The target is a cyclophilin TM1367-like domain-containing protein from Thermoplasmata.

Target sequence: MDILCDVDGGISLKIRVREDATPTTEALLSALPFEGCASRWGDEVYFGAPFHTLLEEDARADMDVGEVAYWPDGDALALFFGKTPASIDDRPRAYSKCNVVGRMVSDPTILGAVRPGTRIRLSRL

Starting nanobody, numbered sequentially along the chain: QVQLVESGGGSVQAGGSLRLSCAASGVTLSNSNIGWFRQAPGKQREFVAAIFTIRGGPYYADSVKGRFTITRDNAKNTMYLQMDSLKPEDTAVYYCNANDQDSESEEKNYWGQGTQVTVSS

This is the structural model for those sequences.
């Protein structure tokens, strides 16, 4: 299932939710639509999620460019598009394990233009 | 010009305490994601503690939870890491980190030069 991610200032991209349902993907889809306020952490955009789930068995901190994950510690979604402060090479890395919910099927490098404080909205296509 | 300057490192016996400081200039820590990382010899750099501008914090690596405390003094533009009940495995160079959220650029990520902490058994 694909969902829409709109960022104020004309940025729009699609997120493909992982096919194997998890408690986190179910919570995400049930909460749509919702808005958050973007923040940056290197080449990561993150924003608050209006749901809480527990850390899942397949959670990880090492990400690929384009992955979208839920961060249980802070109840936030993260869009990874490059190095973060936690990275040990050129790949994205979260500060702690996150539940992967999907990947961006649009070019994630467009997120480099996102400024902190910008409104971001997730909705069903 | 942004500078982050760590101080307060040193040697201590296991069970002891240290307080690290990181004084910032050229960046406002109250509008930054702030944190501490460490790197032991032959190991990859690892996350220790952070406070984020959204979803707040503080947040800790499991290995330090309950023993370490990150704080920020906005008036002094300084962050701290109180380290209690220190163990030999806490031996590392500690780096403060600030990721400025008051910017049009995603490249506003700053590191200190590091301060050595050595915990002897």
């Amino acid at each position: 299932m694909d969902i829409l991610c709109d960022v104020d200032g004309g940025i729009s991209l699609k997120i493909r939710v992982r096919e194997d349902a998890t408690p986190t993907t179910e919570a995400l889809l049930s909460a749509l639509p919702f808005e958050g306020c973007a923040s940056r952490w290197g080449d990561e955009v993150y924003f608050g999620a209006p749901f809480h789930t527990l850390l899942e068995e397949d959670a990880r901190a090492d990400m690929d460019v384009g992955e979208v994950a839920y961060w249980p510690d802070g109840d936030a979604l993260a869009l990874f598009f490059g190095k973060t402060p936690a990275s040990i090479d050129d790949r994205p890395r979260a500060y702690s394990k996150c539940n992967v919910v999907g990947r961006m099927v649009s070019d994630p490098t467009i997120l480099g233009a996102v400024r902190p404080g910008t409104r971001i909205r997730l909705s069903r296509l | 010009q942004v500078q982050l300057v760590e101080s307060g490192g040193g040697s201590v016996q296991a069970g002891g305490s240290l307080r690290l400081s990181c004084a910032a200039s050229g960046v406002t820590l109250s509008n930054s994601n702030i944190g501490w990382f460490r790197q032991a010899p032959g190991k990859q750099r690892e996350f220790v503690a952070a406070i984020f501008t959204i979803r707040g914090g503080p947040y800790y690596a499991d290995s330090v939870k309950g023993r370490f405390t990150i704080t920020r003094d906005n008036a002094k533009n300084t962050m701290y890491l109180q380290m209690d009940s220190l163990k030999p495995e806490d031996t590392a160079v500690y780096y403060c980190n600030a990721n400025d959220q008051d910017s049009e650029s995603e490249e506003k990520n700053y590191w200190g030069q590091g301060t050595q902490v050595t915990v002897s058994s």

The structures and outcomes that follow are computed, not measured, and real binding may differ.

## Mutant 1: F52Y, Q101Y

We begin with F52Y in the binder's CDR2 and Q101Y in CDR3, and get a far poorer predicted binder. In the starting design, our first incumbent, F52 sits against the target's aromatic W41, W71 and Y95. The binder's Q101 hydrogen bonds to target S39 and the R40 backbone, and rests on P116. The mutant cannot be placed reliably. An added hydroxyl may crowd the aromatic cluster, or a bulky ring may spoil the glutamine's bonds.

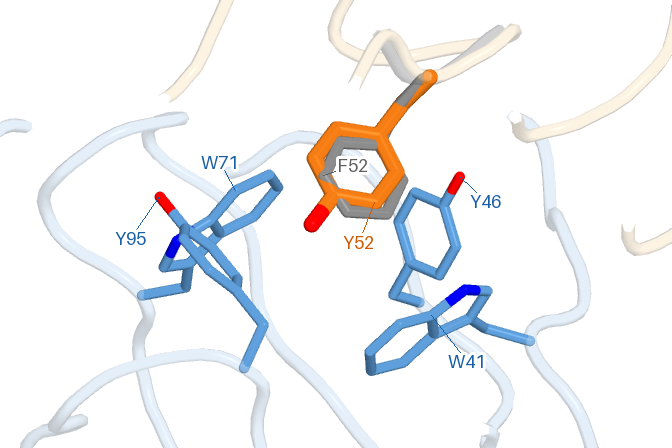
F52Y, overlaid on the incumbent's pose near target W41, Y46, W71 and Y95, with the old side chain gray, the new one orange and target residues blue. Throughout, dashed lines are the polar contacts of just the one model drawn; a bond that most other predictions lack is treated as absent in the text.

## Mutant 2: F52Y, T53Q

Pairing F52Y with its CDR2 neighbor T53Q also makes a far poorer predicted binder. The binder's short T53 hydrogen bonds to target S39, and a longer glutamine might overshoot that partner. With no trustworthy pose, we cannot tell which swap does the damage.

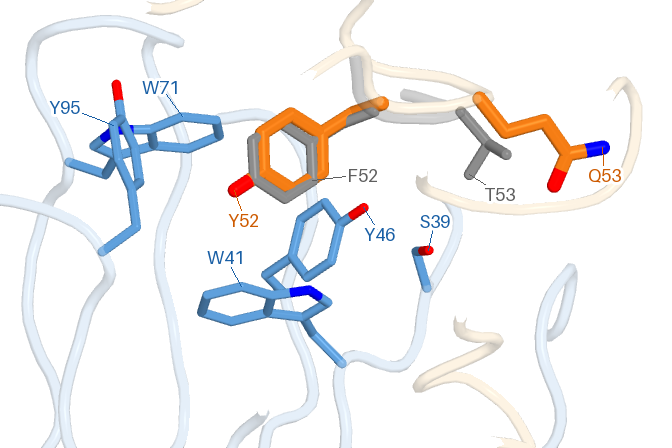
F52Y and T53Q, overlaid on the incumbent's pose near target S39, W41, Y46, W71 and Y95.

## Mutant 3: F52Y, Q101M, S103D

Now F52Y comes with Q101M and S103D in CDR3, and the mutant is a poorer predicted binder. It docks differently. The binder's Y52 leaves the aromatic cluster for target P85 and A86. M101, lacking glutamine's amide, lies against target S96 and K97 and bonds through its backbone to R93. Binder S103 grazed target R115 and P116, whereas D103 has no lasting partner. These new contacts apparently do not repay the loss of the old ones.

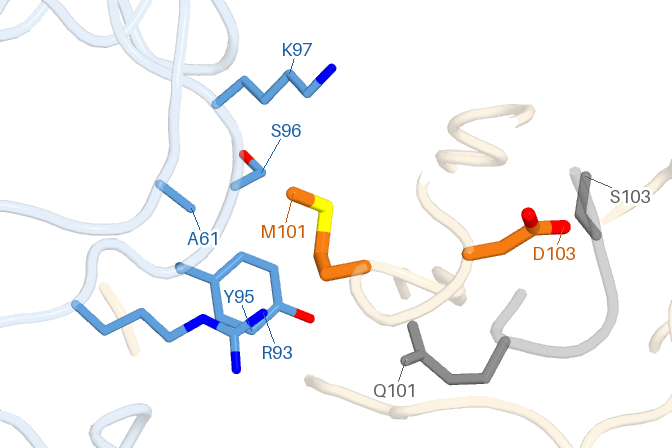
Q101M and S103D, with the old binder laid onto the new pose near target A61, R93, Y95, S96 and K97.

## Mutant 4: F52E, R55S

With F52E and R55S, both in CDR2, we have a far poorer predicted binder and no dependable pose. The binder's R55 lies along target G48, W71, G74 and D75, hydrogen bonding to the G74 and D75 backbones. Serine is probably too short to do that, while glutamate brings a charge where a ring met other rings.

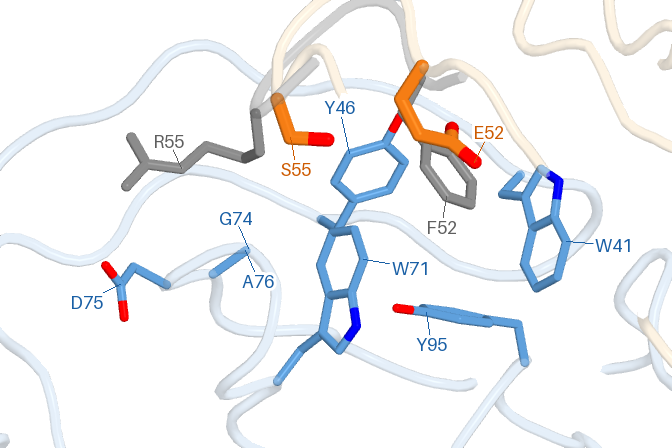
R55S and F52E, overlaid on the incumbent's pose near target W41, Y46, W71, G74, D75 and Y95.

## Mutant 5: S103P

The single CDR3 swap S103P yields a better predicted binder. Proline only brushes target R115 and P116, just as serine did. The gains appear elsewhere: binder N33 adds a hydrogen bond to target S39, and binder N99 adds one to the backbone of target G42. Proline restricts backbone motion, so it may hold the loop in a helpful shape. This mutant becomes the incumbent.

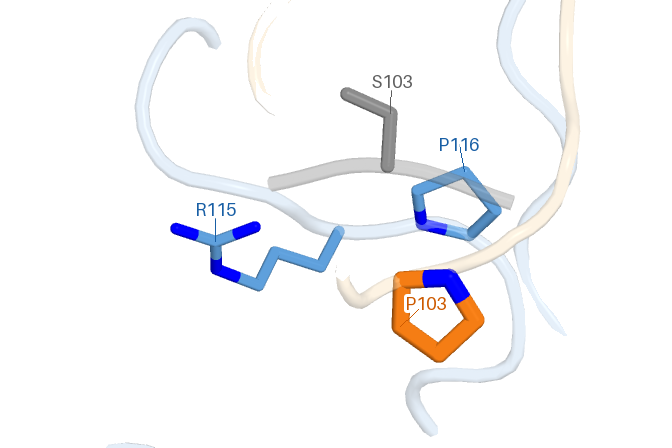
S103P beside target R115 and P116.

## Mutant 6: I54L, Y59I, P103L

Combining I54L and Y59I in CDR2 with P103L in CDR3 produces a far poorer predicted binder, whose placement is uncertain. In the incumbent, I54 touches target S39 and Y46, and Y59 lies against target W71, D73 and Y95. The mutant reshapes the first side chain, removes the second's ring and gives up the proline, so the blame cannot be assigned.

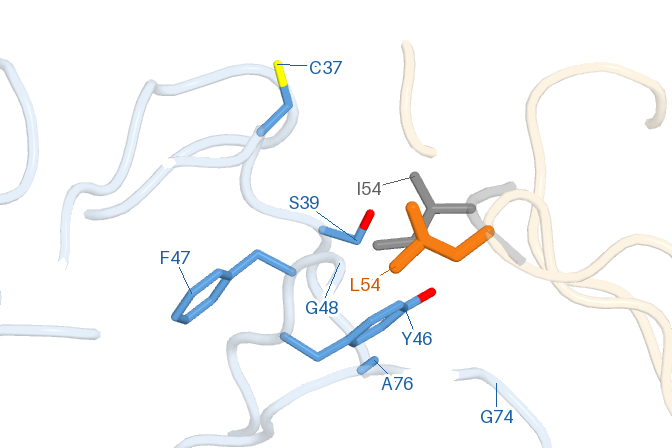
I54L near target C37, S39, Y46, F47 and G48.

## Mutant 7: Y59L, S105D

Y59L with the CDR3 swap S105D is again a far poorer predicted binder, without a reliable pose. The binder's S105 only skims target R115, which makes position 59 the likelier cause. Leucine is hydrophobic, but it cannot offer target W71 and Y95 a broad, flat ring.

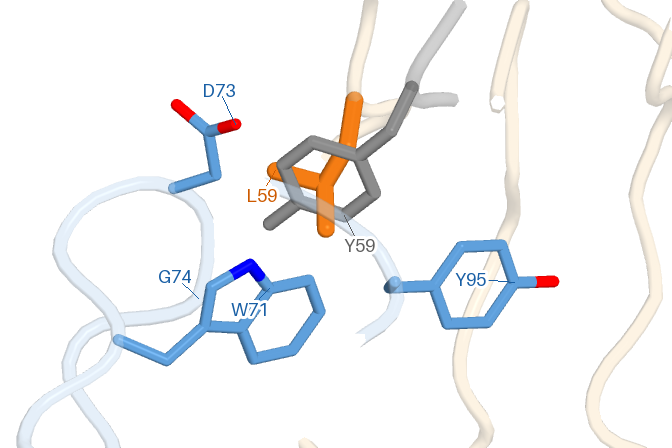
Y59L near target W71, D73, G74 and Y95.

## Mutant 8: T53L

On its own, T53L makes a poorer predicted binder. In this incumbent, T53 lightly touches target S39 and Y46, and leucine keeps only the touch on Y46. Other binder residues suffer: N33 loses its bond to target S39, N99 its bond to the G42 backbone, and F52 its packing on Y46. A small polar residue here seems to help its neighbors sit well.

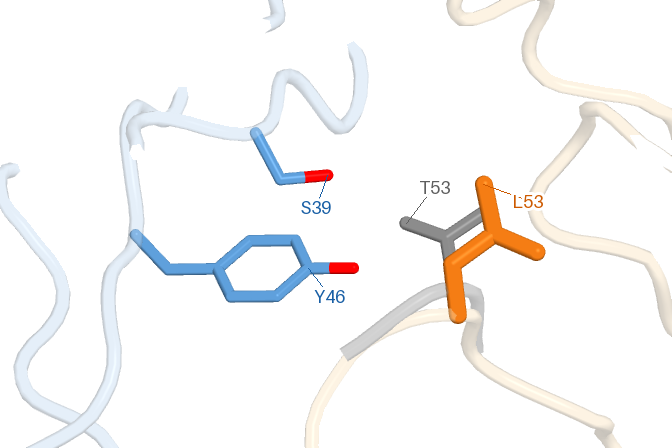
T53L beside target S39 and Y46.

## Mutant 9: N33Y, N99I, S105Q

Next come N33Y in CDR1 and N99I and S105Q in CDR3, giving a far poorer predicted binder that finds no convincing position. Both binder asparagines pack against target W41. N33 also hydrogen bonds to target S39, Y46 and the R40 backbone, and N99 to the G42 backbone. Larger, greasier side chains probably fit this polar network badly, though the peripheral swap at 105 is not ruled out.

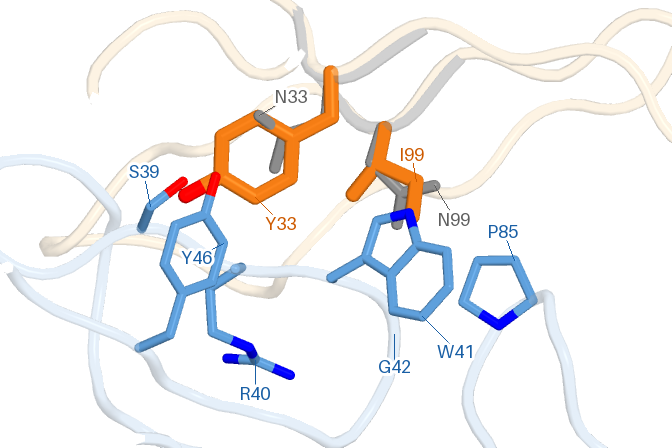
N99I and N33Y, overlaid on the incumbent's pose near target S39, R40, W41, G42 and Y46.

## Mutant 10: F52Y, I54V

F52Y together with I54V is a far poorer predicted binder, and its pose is unresolved. Valine shortens the binder side chain that meets target S39 and Y46. But tyrosine at 52 has now lost with several different partners, which suggests that the target's W41, Y46, W71 and Y95 prefer a ring without a hydroxyl.

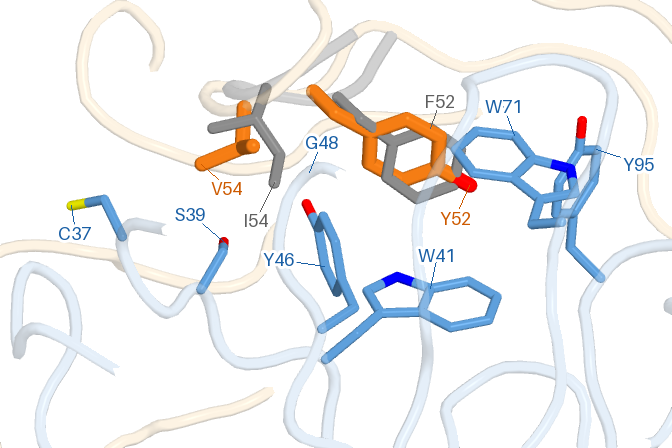
F52Y and I54V near target S39, W41, Y46, W71 and Y95.

## Mutant 11: N33D, I54L

Putting N33D with I54L gives us a better predicted binder. Of asparagine's contacts, the binder's D33 keeps just the hydrogen bond to target Y46, whose hydroxyl suits a carboxylate. L54 only grazes target C37 and S39, where isoleucine packed on S39 and Y46.

Binder Y59 gains a hydrogen bond to the backbone of target D73. Meanwhile, binder F52 loses its packing on target Y46, R55 its packing on G74, and Q101 its bond to S39. These contacts do not readily explain the improvement. Both swaps enter the incumbent, and I54L alone now looks an unlikely cause of mutant 6's decline.

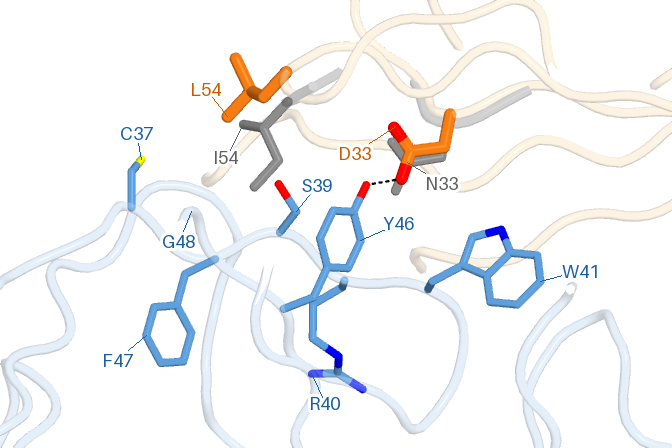
N33D and I54L near target C37, S39, R40, W41 and Y46.

## Mutant 12: F52R, S105E

The mutant carrying F52R and S105E is a far poorer predicted binder. The binder's R52 still meets target W71 and Y95, and it packs on and hydrogen bonds to Y46, but it loses W41. E105 merely brushes target R115, as serine did.

The surroundings shift too. Binder F37 trades target P85 for Y95, binder A50 also reaches Y95, and binder R45 bonds through its backbone to target R93. Binder R55 lets go of target W71, and Y59 loses its bond to D73. A flexible, charged chain seems a poor substitute for phenylalanine here.

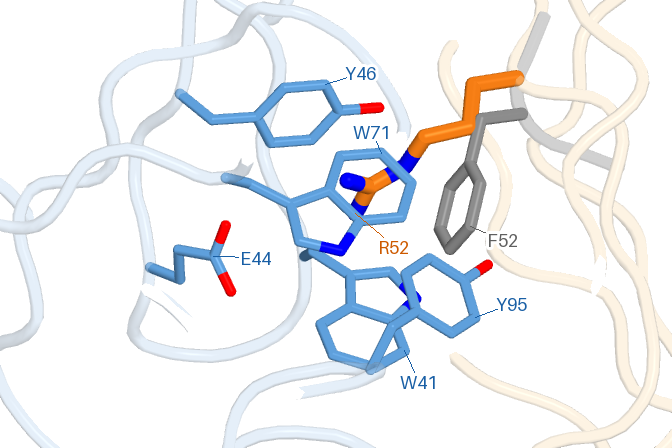
F52R near target W41, E44, Y46, W71 and Y95.

## Mutant 13: E106D

E106D, in CDR3, is neither a better nor a poorer predicted binder. The binder's glutamate had no stable contact, and aspartate forms a salt bridge with target R115. An exposed charge pair may gain little over contact with water. The incumbent stays.

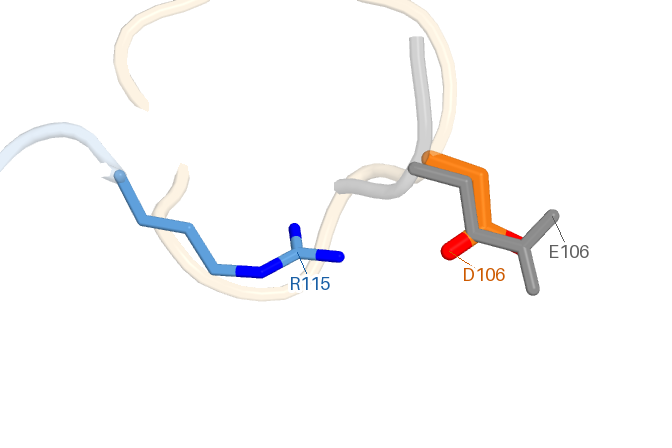
E106D beside target R115.

## Mutant 14: Y59L, Q101G, P103G

Y59L, Q101G and P103G add up to a far poorer predicted binder with no credible pose. The swaps remove the binder's ring against target W71, D73 and Y95, and the glutamine that meets target S39, R40 and P116. They also replace P103, whose backbone now bonds to target R115. The glycines probably loosen CDR3 as well.

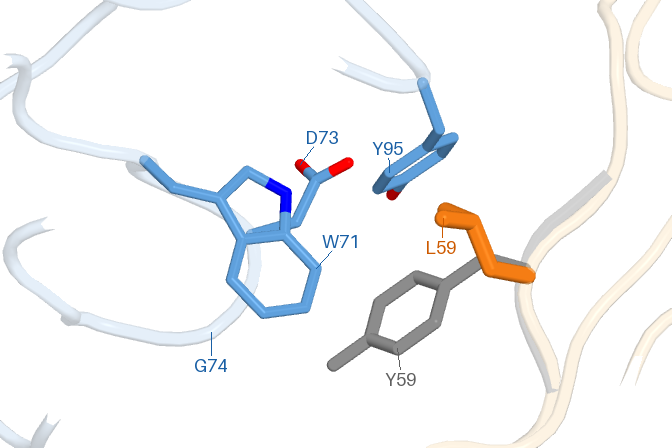
Y59L, overlaid on the incumbent's pose near target W71, D73, G74 and Y95.

## Mutant 15: R55K, S105A, K108Y

With R55K in CDR2 and S105A and K108Y in CDR3, the mutant is a better predicted binder. The binder's R55 packed on target Y46 and W71 and bonded to the G74 and D75 backbones. Lysine instead rests on G74 and forms a salt bridge with D75. Binder Y108 keeps the old lysine's contact with target P116 and extends to R40, while A105 gives up a faint touch on R115.

Elsewhere, binder L54 settles against target Y46, and Y59 loses its bond to D73. The salt bridge and the wider packing at 108 are both plausible contributors, but neither is tested alone. All three swaps join the incumbent.

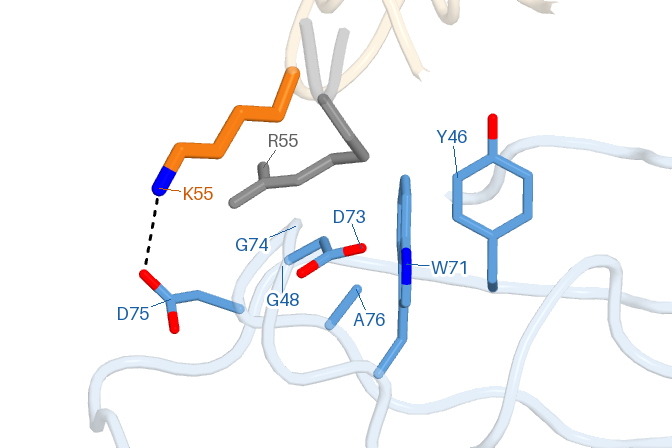
R55K near target Y46, W71, G74 and D75.

## Mutant 16: E104D, E106D

Shortening two CDR3 acids, with E104D and E106D, leaves an equally good predicted binder. Binder position 104 skims target R115 either way. Position 106 has no lasting contact, so the salt bridge of mutant 13 does not recur. We keep the incumbent.

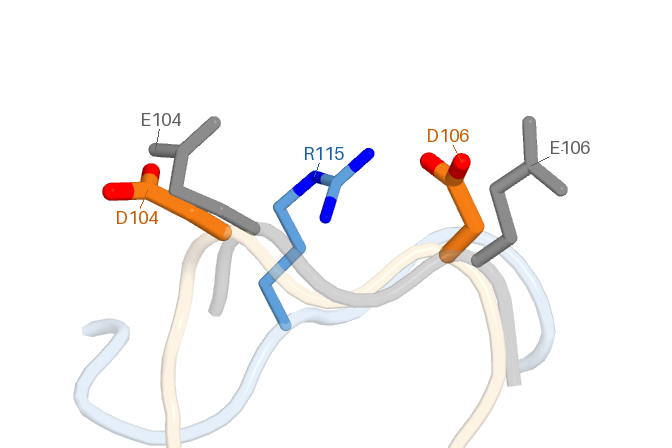
E104D and E106D near target R115.

## Mutant 17: P58A, E104D, E106D

Adding the CDR2 swap P58A to E104D and E106D again gives a comparable predicted binder. Neither proline nor alanine at binder position 58 engages the target. D104 now bonds through its backbone to target R115, and D106 grazes it, to no evident benefit. The incumbent stands.

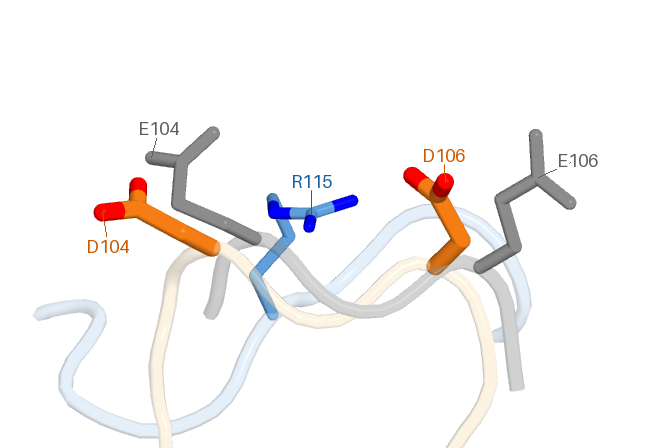
E104D and E106D alongside target R115.

## What the target wants

The best design is mutant 15, which carries N33D, I54L, R55K, S103P, S105A and K108Y. It is a far better predicted binder than the start, and its interface is modelled with confidence.

Final sequence: QVQLVESGGGSVQAGGSLRLSCAASGVTLSNSDIGWFRQAPGKQREFVAAIFTLKGGPYYADSVKGRFTITRDNAKNTMYLQMDSLKPEDTAVYYCNANDQDPEAEEYNYWGQGTQVTVSS

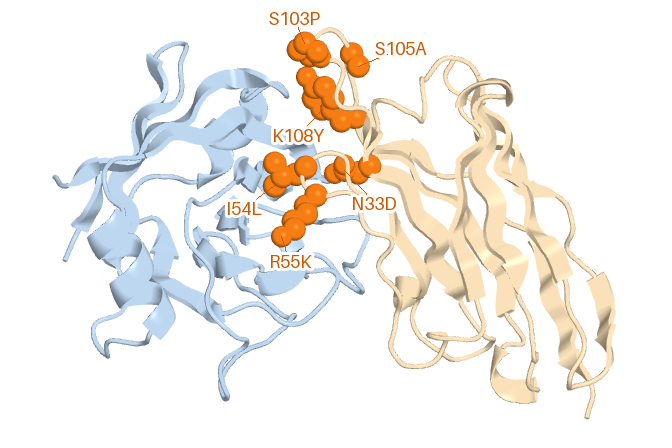
The whole final complex, with the target pale blue, the binder pale orange and side chains that differ from the start as orange spheres.

The predictions favor aromatic rings against the target's W41, W71 and Y95, supplied by binder F52 and Y59. Every mutant that replaces either one fares worse, although always with other swaps present. The binder's framework extends this surface: F47 meets target Y95, F37 meets W41, P85 and A86, and Q44, R45 and W111 engage the loop from P85 to I88.

Along the target strand from S39 to Y46, the predictions favor compact polar side chains. Binder D33 bonds to Y46, N99 to the G42 backbone and Q101 to the R40 backbone, with a small threonine at 53 apparently supporting the arrangement. Around them, the preferred combination has leucine at 54 against target Y46 and G48, lysine at 55 paired with D75, and tyrosine at 108 over R40 and P116. Proline at 103 helps, probably by shaping CDR3.

The predictions argue against a hydroxyl or a charge at binder position 52, aliphatic replacements at 59, and bulky or hydrophobic side chains at 33, 53, 99 and 101. Of these, only leucine at 53 is tested in isolation. Adjusting the binder's acids at 104 and 106 to reach target R115 brings no predicted gain.